Interviewer: The target is a DUF3846 domain-containing protein from a Saprospiraceae bacterium: MKIRINGNSLRIRLSQTEIKTLVHQGEISSVCQFINDRLVYTLKQGDYPQLTADFIQGVITVYIPQSHVQHWDKNETIGFDGKDTSGLYILVEKDFQCLKPRQHEDESDLYTNPQSTVSSHD

The starting minibinder is: MILTEKEVKKVLKRMLKNNELLKQYYPKDIEVTKLKDNLYKVKLVDKNGKPVYFYLLYSLDPDFIPPPEYVTSGGQFFLIDGIRFGLTKIQ

Predicted structure:
């Protein structure tokens, strides 16, 4: 699960398997391990009126409405955004394959990029 | 890239048909008003005949997000014919 923080802005991107986990189990987490502590970031569905997030004791939790997550693994919606009452911009979306794949990244579980073509050029 | 009102209505009809969160709106009652080259104000009508308004923004940039003045507490993104669309309810 990818996280990007850019000022007062938070973006989460999920692979196909991660979206299925969120839909069927209600929750998906990732860990970034530091020397002295770890950062946990979690996306959790529930009876929430909108996207919100908190950060408590090294855990980022993004709360997503159950209505957004229902059938999301199978529908055409690619993502959801919103600004919470603190002014935090939150974006949660499907993760798509790069047109130029990066070394050291496994994209086999990502969504196919609709701008990609079957071609012979390198 | 500049979409016409006809093209925008066609895209909106597809969104309404294929999305559970938008099924309450009638495709035949879509009204659109161009505000800028990549921005439309959209009127949809729910099953009770109540009008609901949205901003529709679009870009070829896969990382496009709405400018702050068009961000609300909730919006949805779609990828249709290689174009990223953002649909955000106006309060």
């Amino acid at each position: 699960m990818k996280i990007r923080i850019n000022g007062n802005s938070l973006r989460i991107r999920l692979s196909q398997t991660e979206i299925k986990t969120l839909v069927h189990q209600g929750e998906i987490s990732s860990v970034c391990q530091f020397i002295n502590d770890r950062l946990v970031y979690t996306l959790k569905q529930g009876d929430y009126p909108q996207l919100t997030a908190d950060f408590i004791q090294g855990v980022i939790t993004v709360y997503i409405p159950q209505s957004h997550v229902q059938h999301w693994d199978k529908n055409e919606t690619i993502g959801f955004d919103g600004k919470d009452t603190s002014g935090l911009y939150i974006l949660v979306e499907k993760d798509f394959q790069c047109l130029k794949p990066r070394q050291h990244e496994d994209e086999s579980d990502l969504y196919t990029n609709p701008q990609s073509t079957v071609s012979s050029h390198d | 890239m500049i979409l016409t009102e006809k093209e925008v209505k066609k895209v909106l009809k597809r969104m309404l048909k294929n999305n559970e969160l938008l099924k309450q709106y009638y495709p035949k009652d879509i009204e659109v008003t161009k505000l800028k080259d990549n921005l439309y104000k959209v009127k949809l009508v729910d099953k009770n005949g109540k009008p609901v308004y949205f901003y529709l923004l679009y870009s070829l940039d896969p990382d496009f997000i709405p400018p702050p003045e068009y961000v609300t507490s909730g919006g949805q993104f779609f990828l249709i014919d290689g174009i990223r669309f953002g649909l955000t309810k106006i309060q």

Designer: Every structure and outcome here is a computed prediction, with no laboratory measurement behind it.

Interviewer: The first step mutates the binder with Ile65Phe, Phe77Leu and Arg84Met. Ile65 touches target Tyr89, Phe77 lies along target Ile78 to Asp81 and against Leu91, and Arg84 salt-bridges target Glu93. Does the fit improve?

Designer: No, predicted binding worsens sharply. No reliable pose emerges, so contacts cannot explain the loss.

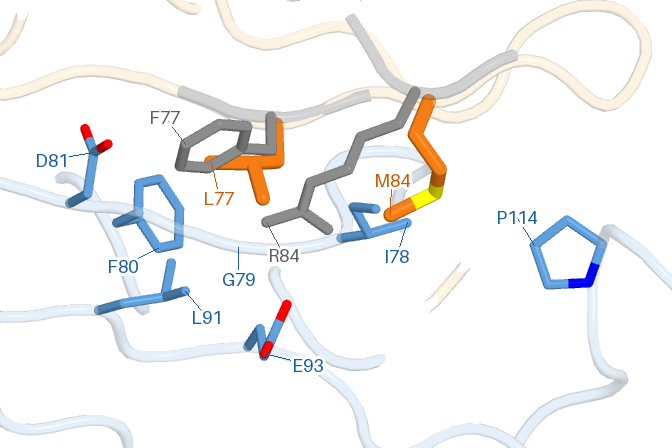
Phe77Leu and Arg84Met near target Ile78, Leu91 and Glu93, with old side chains gray, new ones orange and target residues blue. Each close-up shows one of several predicted models, with close polar atoms joined by dashes; some don't hold up in repeat predictions, and the text doesn't count them.

Interviewer: Assume Glu20Pro, at a loop position without steady contact, and Phe77Val, on that same contacting strand. Is binding predicted to drop?

Designer: Yes. Pro20 grazes target Asn75. Val77 keeps the backbone hydrogen bonds to target Ile78 and Gly79 but loses Phe80, Asp81 and Leu91, which may outweigh contacts gained elsewhere in this sequence.

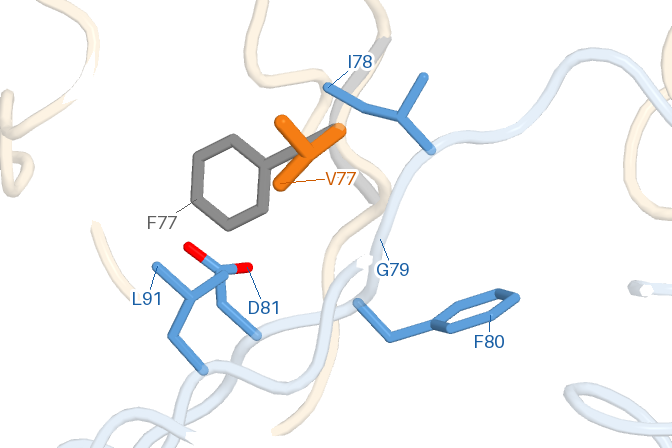
Phe77Val near target Ile78 to Asp81, with the old binder laid onto the new pose.

Interviewer: Asp63 salt-bridges target Arg11 and Arg13, while Ile65 meets target Tyr89. Is binding tighter or looser with Asp63Gln and Ile65Tyr?

Designer: Much looser, as modelled. Tyr65 hydrogen-bonds to target Arg13 and Glu93, but neutral Gln63 holds nothing steadily. Losing the charge pairing probably costs more than the tyrosine adds.

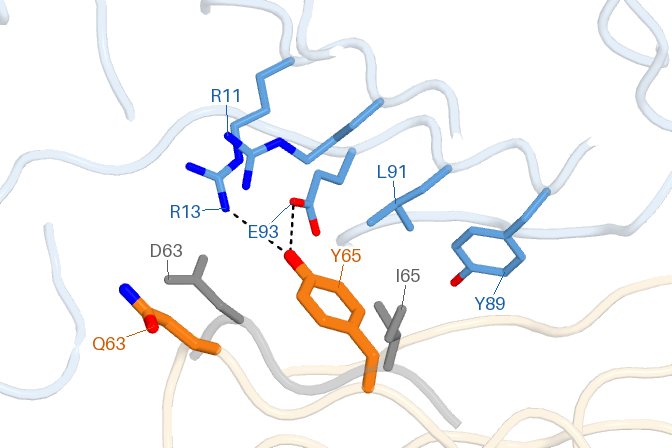
Asp63Gln and Ile65Tyr near target Arg11, Arg13, Tyr89 and Glu93.

Interviewer: Take Glu20Pro, Ser73Thr and Gly86Ile. Only Ser73 has contacts, faint ones around target Gln50 and Lys83. Does this at least match the parent sequence?

Designer: Yes, it surpasses it in predicted binding and becomes the parent sequence. Thr73 rests against target Gln50, Pro20 brushes target Asn75, and Ile86 has no steady partner. Threonine's extra methyl may help, though no mutation is isolated.

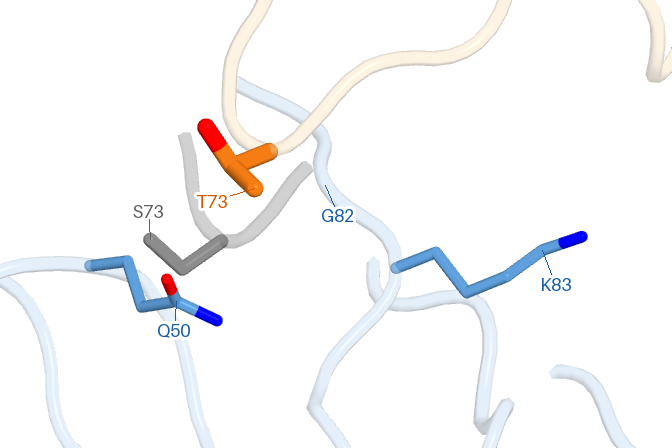
Ser73Thr near target Gln50, Gly82 and Lys83.

Interviewer: Arg14 salt-bridges target Glu76, Leu21 touches target Ser67, His68 and Phe80, and Phe78 meets target Thr77. Do Arg14Lys, Leu21Ile and Phe78Ala improve complementarity?

Designer: No, computed binding worsens greatly. Lys14 loses the salt bridge, Ile21 misses target Phe80, and Ala78 gives up target Thr77. Reduced reach may be the shared problem.

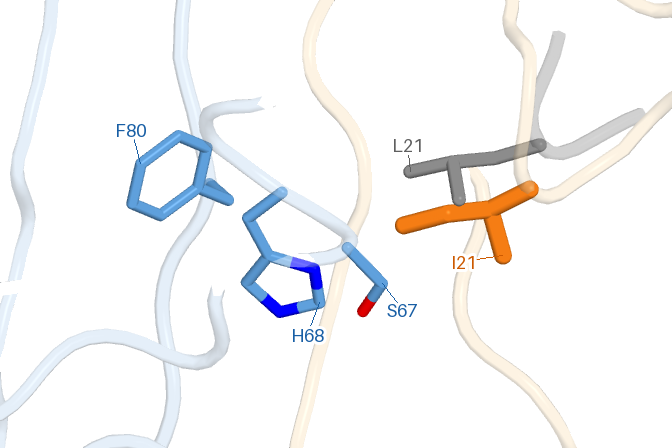
Leu21Ile near target Ser67, His68 and Phe80.

Interviewer: Suppose Gly74Ser and Arg84Asn come next. Gly74 skims target Asp81 and Gly82; Arg84 pairs with target Glu93 but lies near the positive target Arg11. Does binding drop?

Designer: Yes, it is predicted to. Ser74 adds no contact, and Asn84 only grazes target Ile78. The salt bridge seems worth the nearby repulsion.

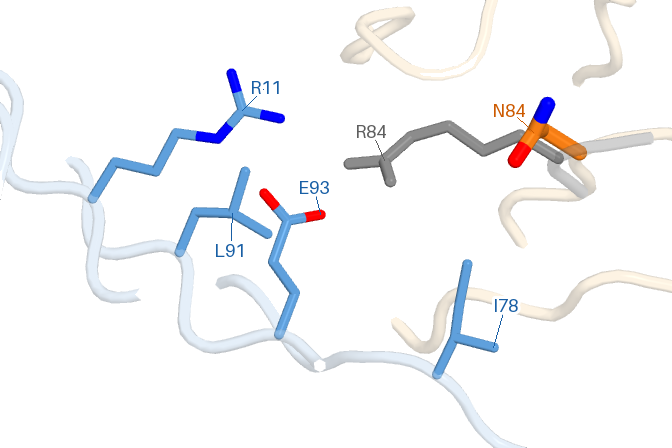
Arg84Asn near target Arg11, Ile78 and Glu93.

Interviewer: What about Val32Ala, Val71Arg and Gly74Glu? Val32 has no steady contact, Val71 touches target Tyr89, and Gly74 still skims the surface. Tighter or looser?

Designer: Tighter in the prediction, so all three carry forward. The new residues make essentially the same contacts, leaving the gain unexplained.

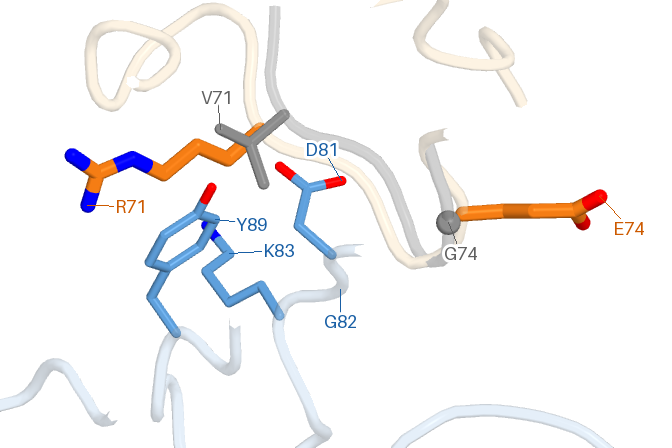
Val71Arg and Gly74Glu near target Asp81, Gly82 and Tyr89.

Interviewer: Asn19 hydrogen-bonds to target Thr77, and Phe77 covers target Ile78, Gly79, Asp81 and Leu91. Do Asn19Ala and Phe77Val hold up against the parent sequence?

Designer: Yes, predicted binding exceeds it, and both are kept. Ala19 hardly reaches target Thr77, while Val77 retains the backbone bonds and packing with target Ile78 and Gly79. Binder Pro62 gains a backbone hydrogen bond to target Arg13, and binder Pro66 meets target Tyr89, perhaps because the loop settles differently. Phe77Val accompanied a loss earlier, so its effect may depend on context, or Asn19Ala may supply the gain.

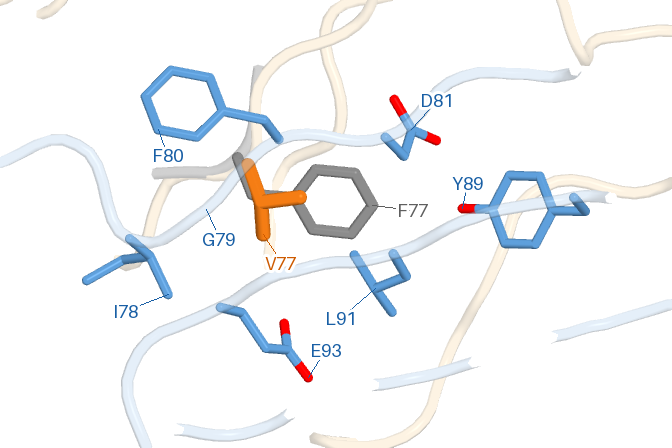
Phe77Val near target Ile78, Gly79, Asp81 and Leu91.

Interviewer: Asn18 hydrogen-bonds to target Glu76, while Gly75 and Val77 pair with the target backbone at Asp81, Ile78 and Gly79. Do Asn18Tyr, Gly75Asn and Val77Leu improve the fit?

Designer: No, expected binding is far worse, with no dependable pose. Larger side chains might disrupt the strand pairing.

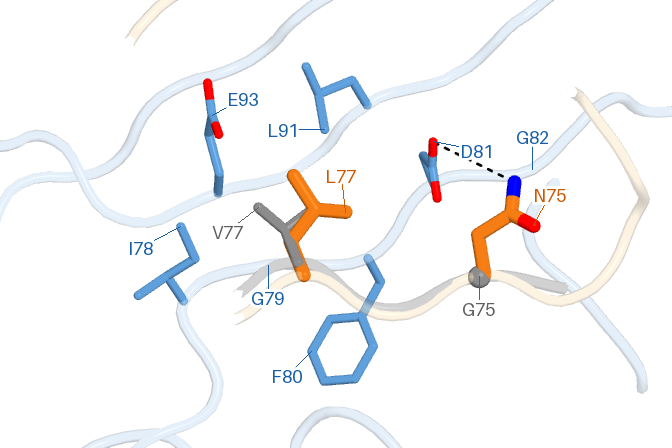
Gly75Asn and Val77Leu near target Ile78 to Gly82.

Interviewer: Assume Pro66Trp, at the contact with target Tyr89, and Gly75Tyr, opposite target Asp81. Is a drop predicted?

Designer: Yes, a large one, again without a trustworthy pose. Both Gly75 replacements accompany this result, suggesting little room there, although neither occurs alone.

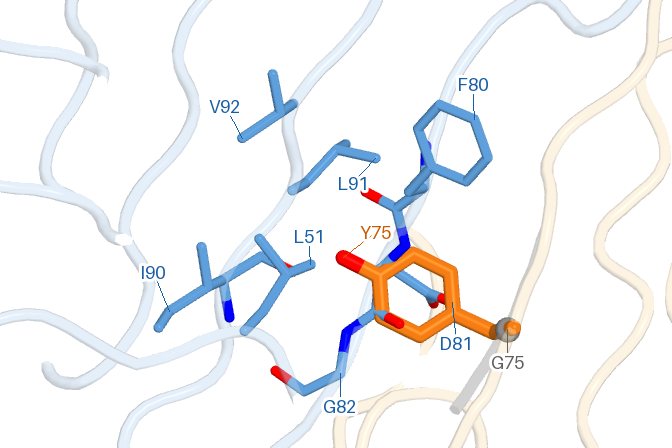
Gly75Tyr near target Phe80, Asp81 and Leu91, with the variant laid onto the earlier design's pose.

Interviewer: Pro20 now rests on target Asn75, and Thr73 on target Gln50. Do Pro20Val and Thr73Leu tighten or loosen binding?

Designer: They loosen it greatly in the model. Both contacts become marginal. Proline's rigidity and threonine's compact branching may position these loops better.

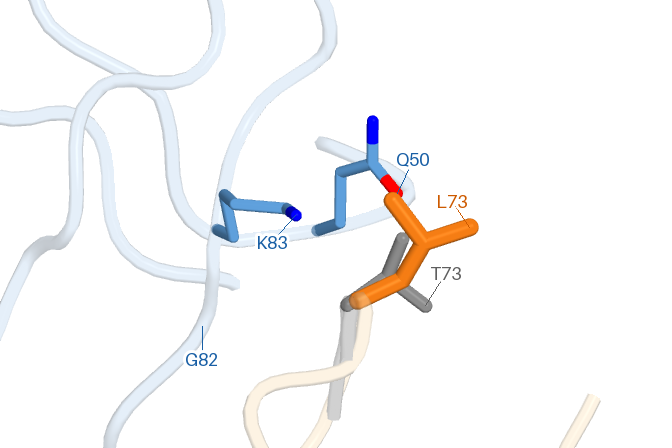
Thr73Leu near target Gln50, Gly82 and Lys83.

Interviewer: Ile65Thr, Pro66Val and Arg71Gln all replace residues touching target Tyr89. Is this variant at least as good as the parent sequence?

Designer: Yes, predicted binding is about level, though the parent sequence stays. Thr65 and Gln71 still touch target Tyr89, while Val66 only brushes it. A new hydrogen bond from Gln71 to target Lys83 may compensate.

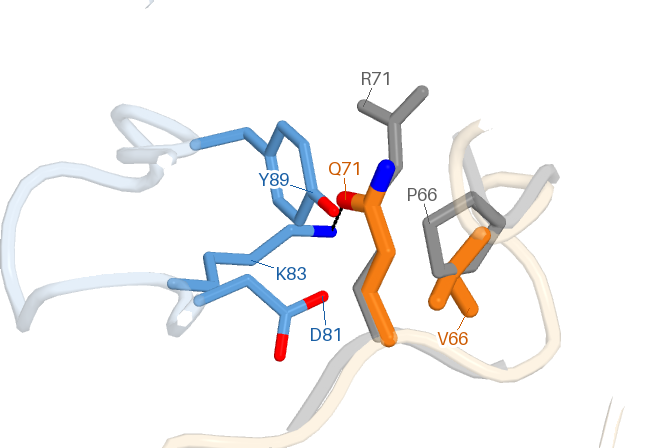
Pro66Val and Arg71Gln near target Asp81, Lys83 and Tyr89.

Interviewer: Asn18 bonds to target Glu76, Arg71 meets target Tyr89, and Thr88 lacks steady contact. Do Asn18Phe, Arg71Lys and Thr88Val improve complementarity?

Designer: No, modelled binding worsens. Lys71 keeps its contact and Val88 grazes target Asp81. Phe18 touches target Glu76 without the hydrogen bond, and binder Thr73 leaves target Gln50. Either loss could matter.

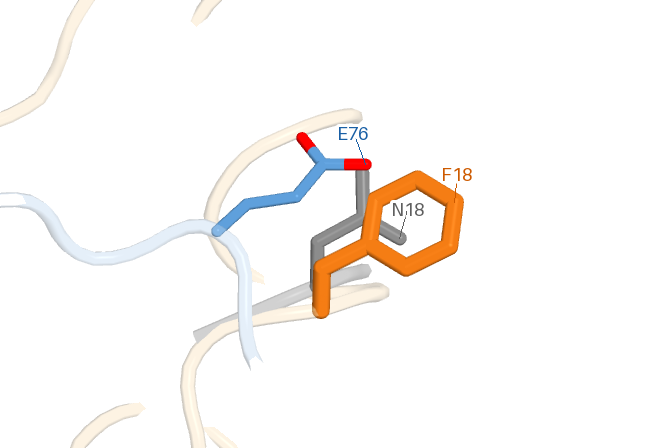
Asn18Phe beside target Glu76.

Interviewer: Suppose Arg71Val, Gln76Leu and Phe78Lys replace the residues touching target Tyr89, Phe80 and Thr77, respectively. Does predicted binding fall?

Designer: Yes, steeply. All three keep those partners, Val71 adds target Lys83, and Leu76 adds target Thr77. Binder Pro62 loses its bond to target Arg13, but the contacts hardly explain so large a fall.

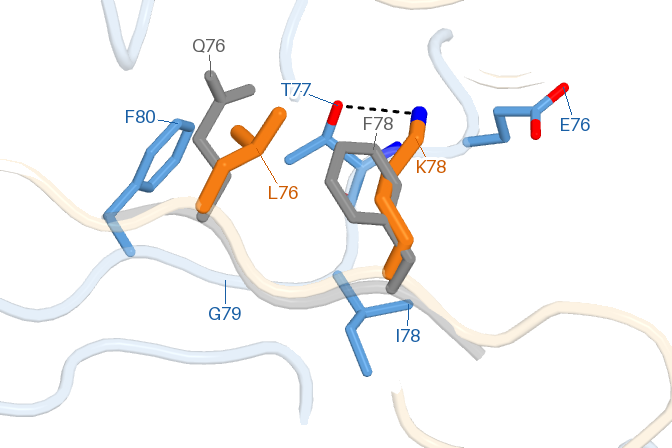
Gln76Leu and Phe78Lys near target Thr77 and Phe80.

Interviewer: Leu21 sits against target Ser67, His68 and Phe80, Thr73 meets target Gln50, and Glu74 skims target Asp81 and Gly82. Tighter or looser with Leu21Tyr, Thr73Ser and Glu74Gln?

Designer: Looser, by prediction. Tyr21 adds hydrogen bonds to target His68 and Asn75, and Gln74 still skims, but Ser73 scarcely reaches target Gln50. That lost packing may outweigh the new bonds.

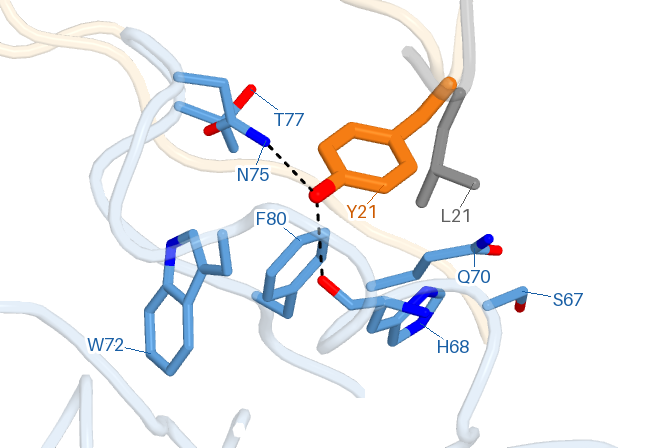
Leu21Tyr near target Ser67, His68, Asn75 and Phe80.

Interviewer: Asn18 bonds to target Glu76, Asp63 pairs with target Arg11 and Arg13, and Gln76 touches target Phe80. Do Asn18Leu, Asp63Thr and Gln76His meet the standard of the parent sequence?

Designer: No, predicted binding falls far short. Leu18 packs without the hydrogen bond, Thr63 loses the salt bridges, and His76 makes only glancing contact. Removing the negative charge is again a plausible cause.

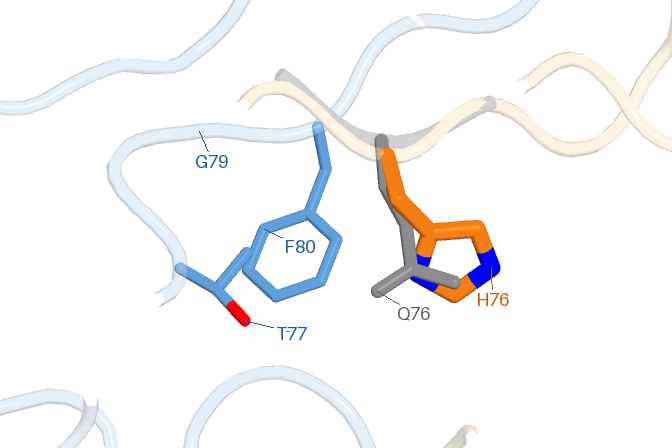
Gln76His near target Thr77, Gly79 and Phe80.

Interviewer: Which design is best overall?

Designer: The one from step eight, predicted to bind far better than the start. It carries Asn19Ala, Glu20Pro, Val32Ala, Val71Arg, Ser73Thr, Gly74Glu, Phe77Val and Gly86Ile: MILTEKEVKKVLKRMLKNAPLLKQYYPKDIEATKLKDNLYKVKLVDKNGKPVYFYLLYSLDPDFIPPPEYRTTEGQVFLIDGIRFILTKIQ

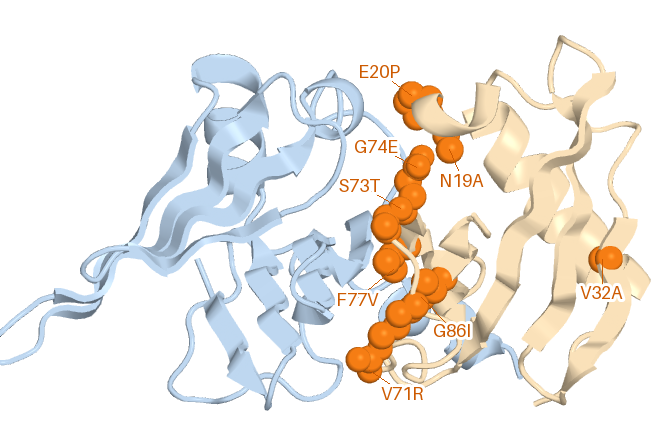
The final complex, with the target pale blue, the binder pale orange and side chains that differ from the start as orange spheres.

Interviewer: What does this target want from a binder?

Designer: The predictions favor backbone pairing with target Ile78, Gly79, Asp81 and Lys83, through binder Val77, Gly75 and Thr72. Alongside, they favor Gln76 against target Phe80, aromatic Phe78 on target Thr77, and hydrophobic Leu21 by target His68. Binder Leu79, never varied, packs against target Ile78, Phe96 and Pro114.

They also favor matched polar groups: acidic Asp63 for target Arg11 and Arg13, basic Arg84 for target Glu93, and Arg14 with hydrogen-bonding Asn18 for target Glu76. Compact Pro20 and Thr73 appear to suit the binder's loops, while the residues around target Tyr89 tolerate some variation.

The predictions argue against adding a side chain at binder position 75, neutralizing those salt bridges, or making position 18 hydrophobic. Because the mutations come in groups, each of these preferences remains an inference.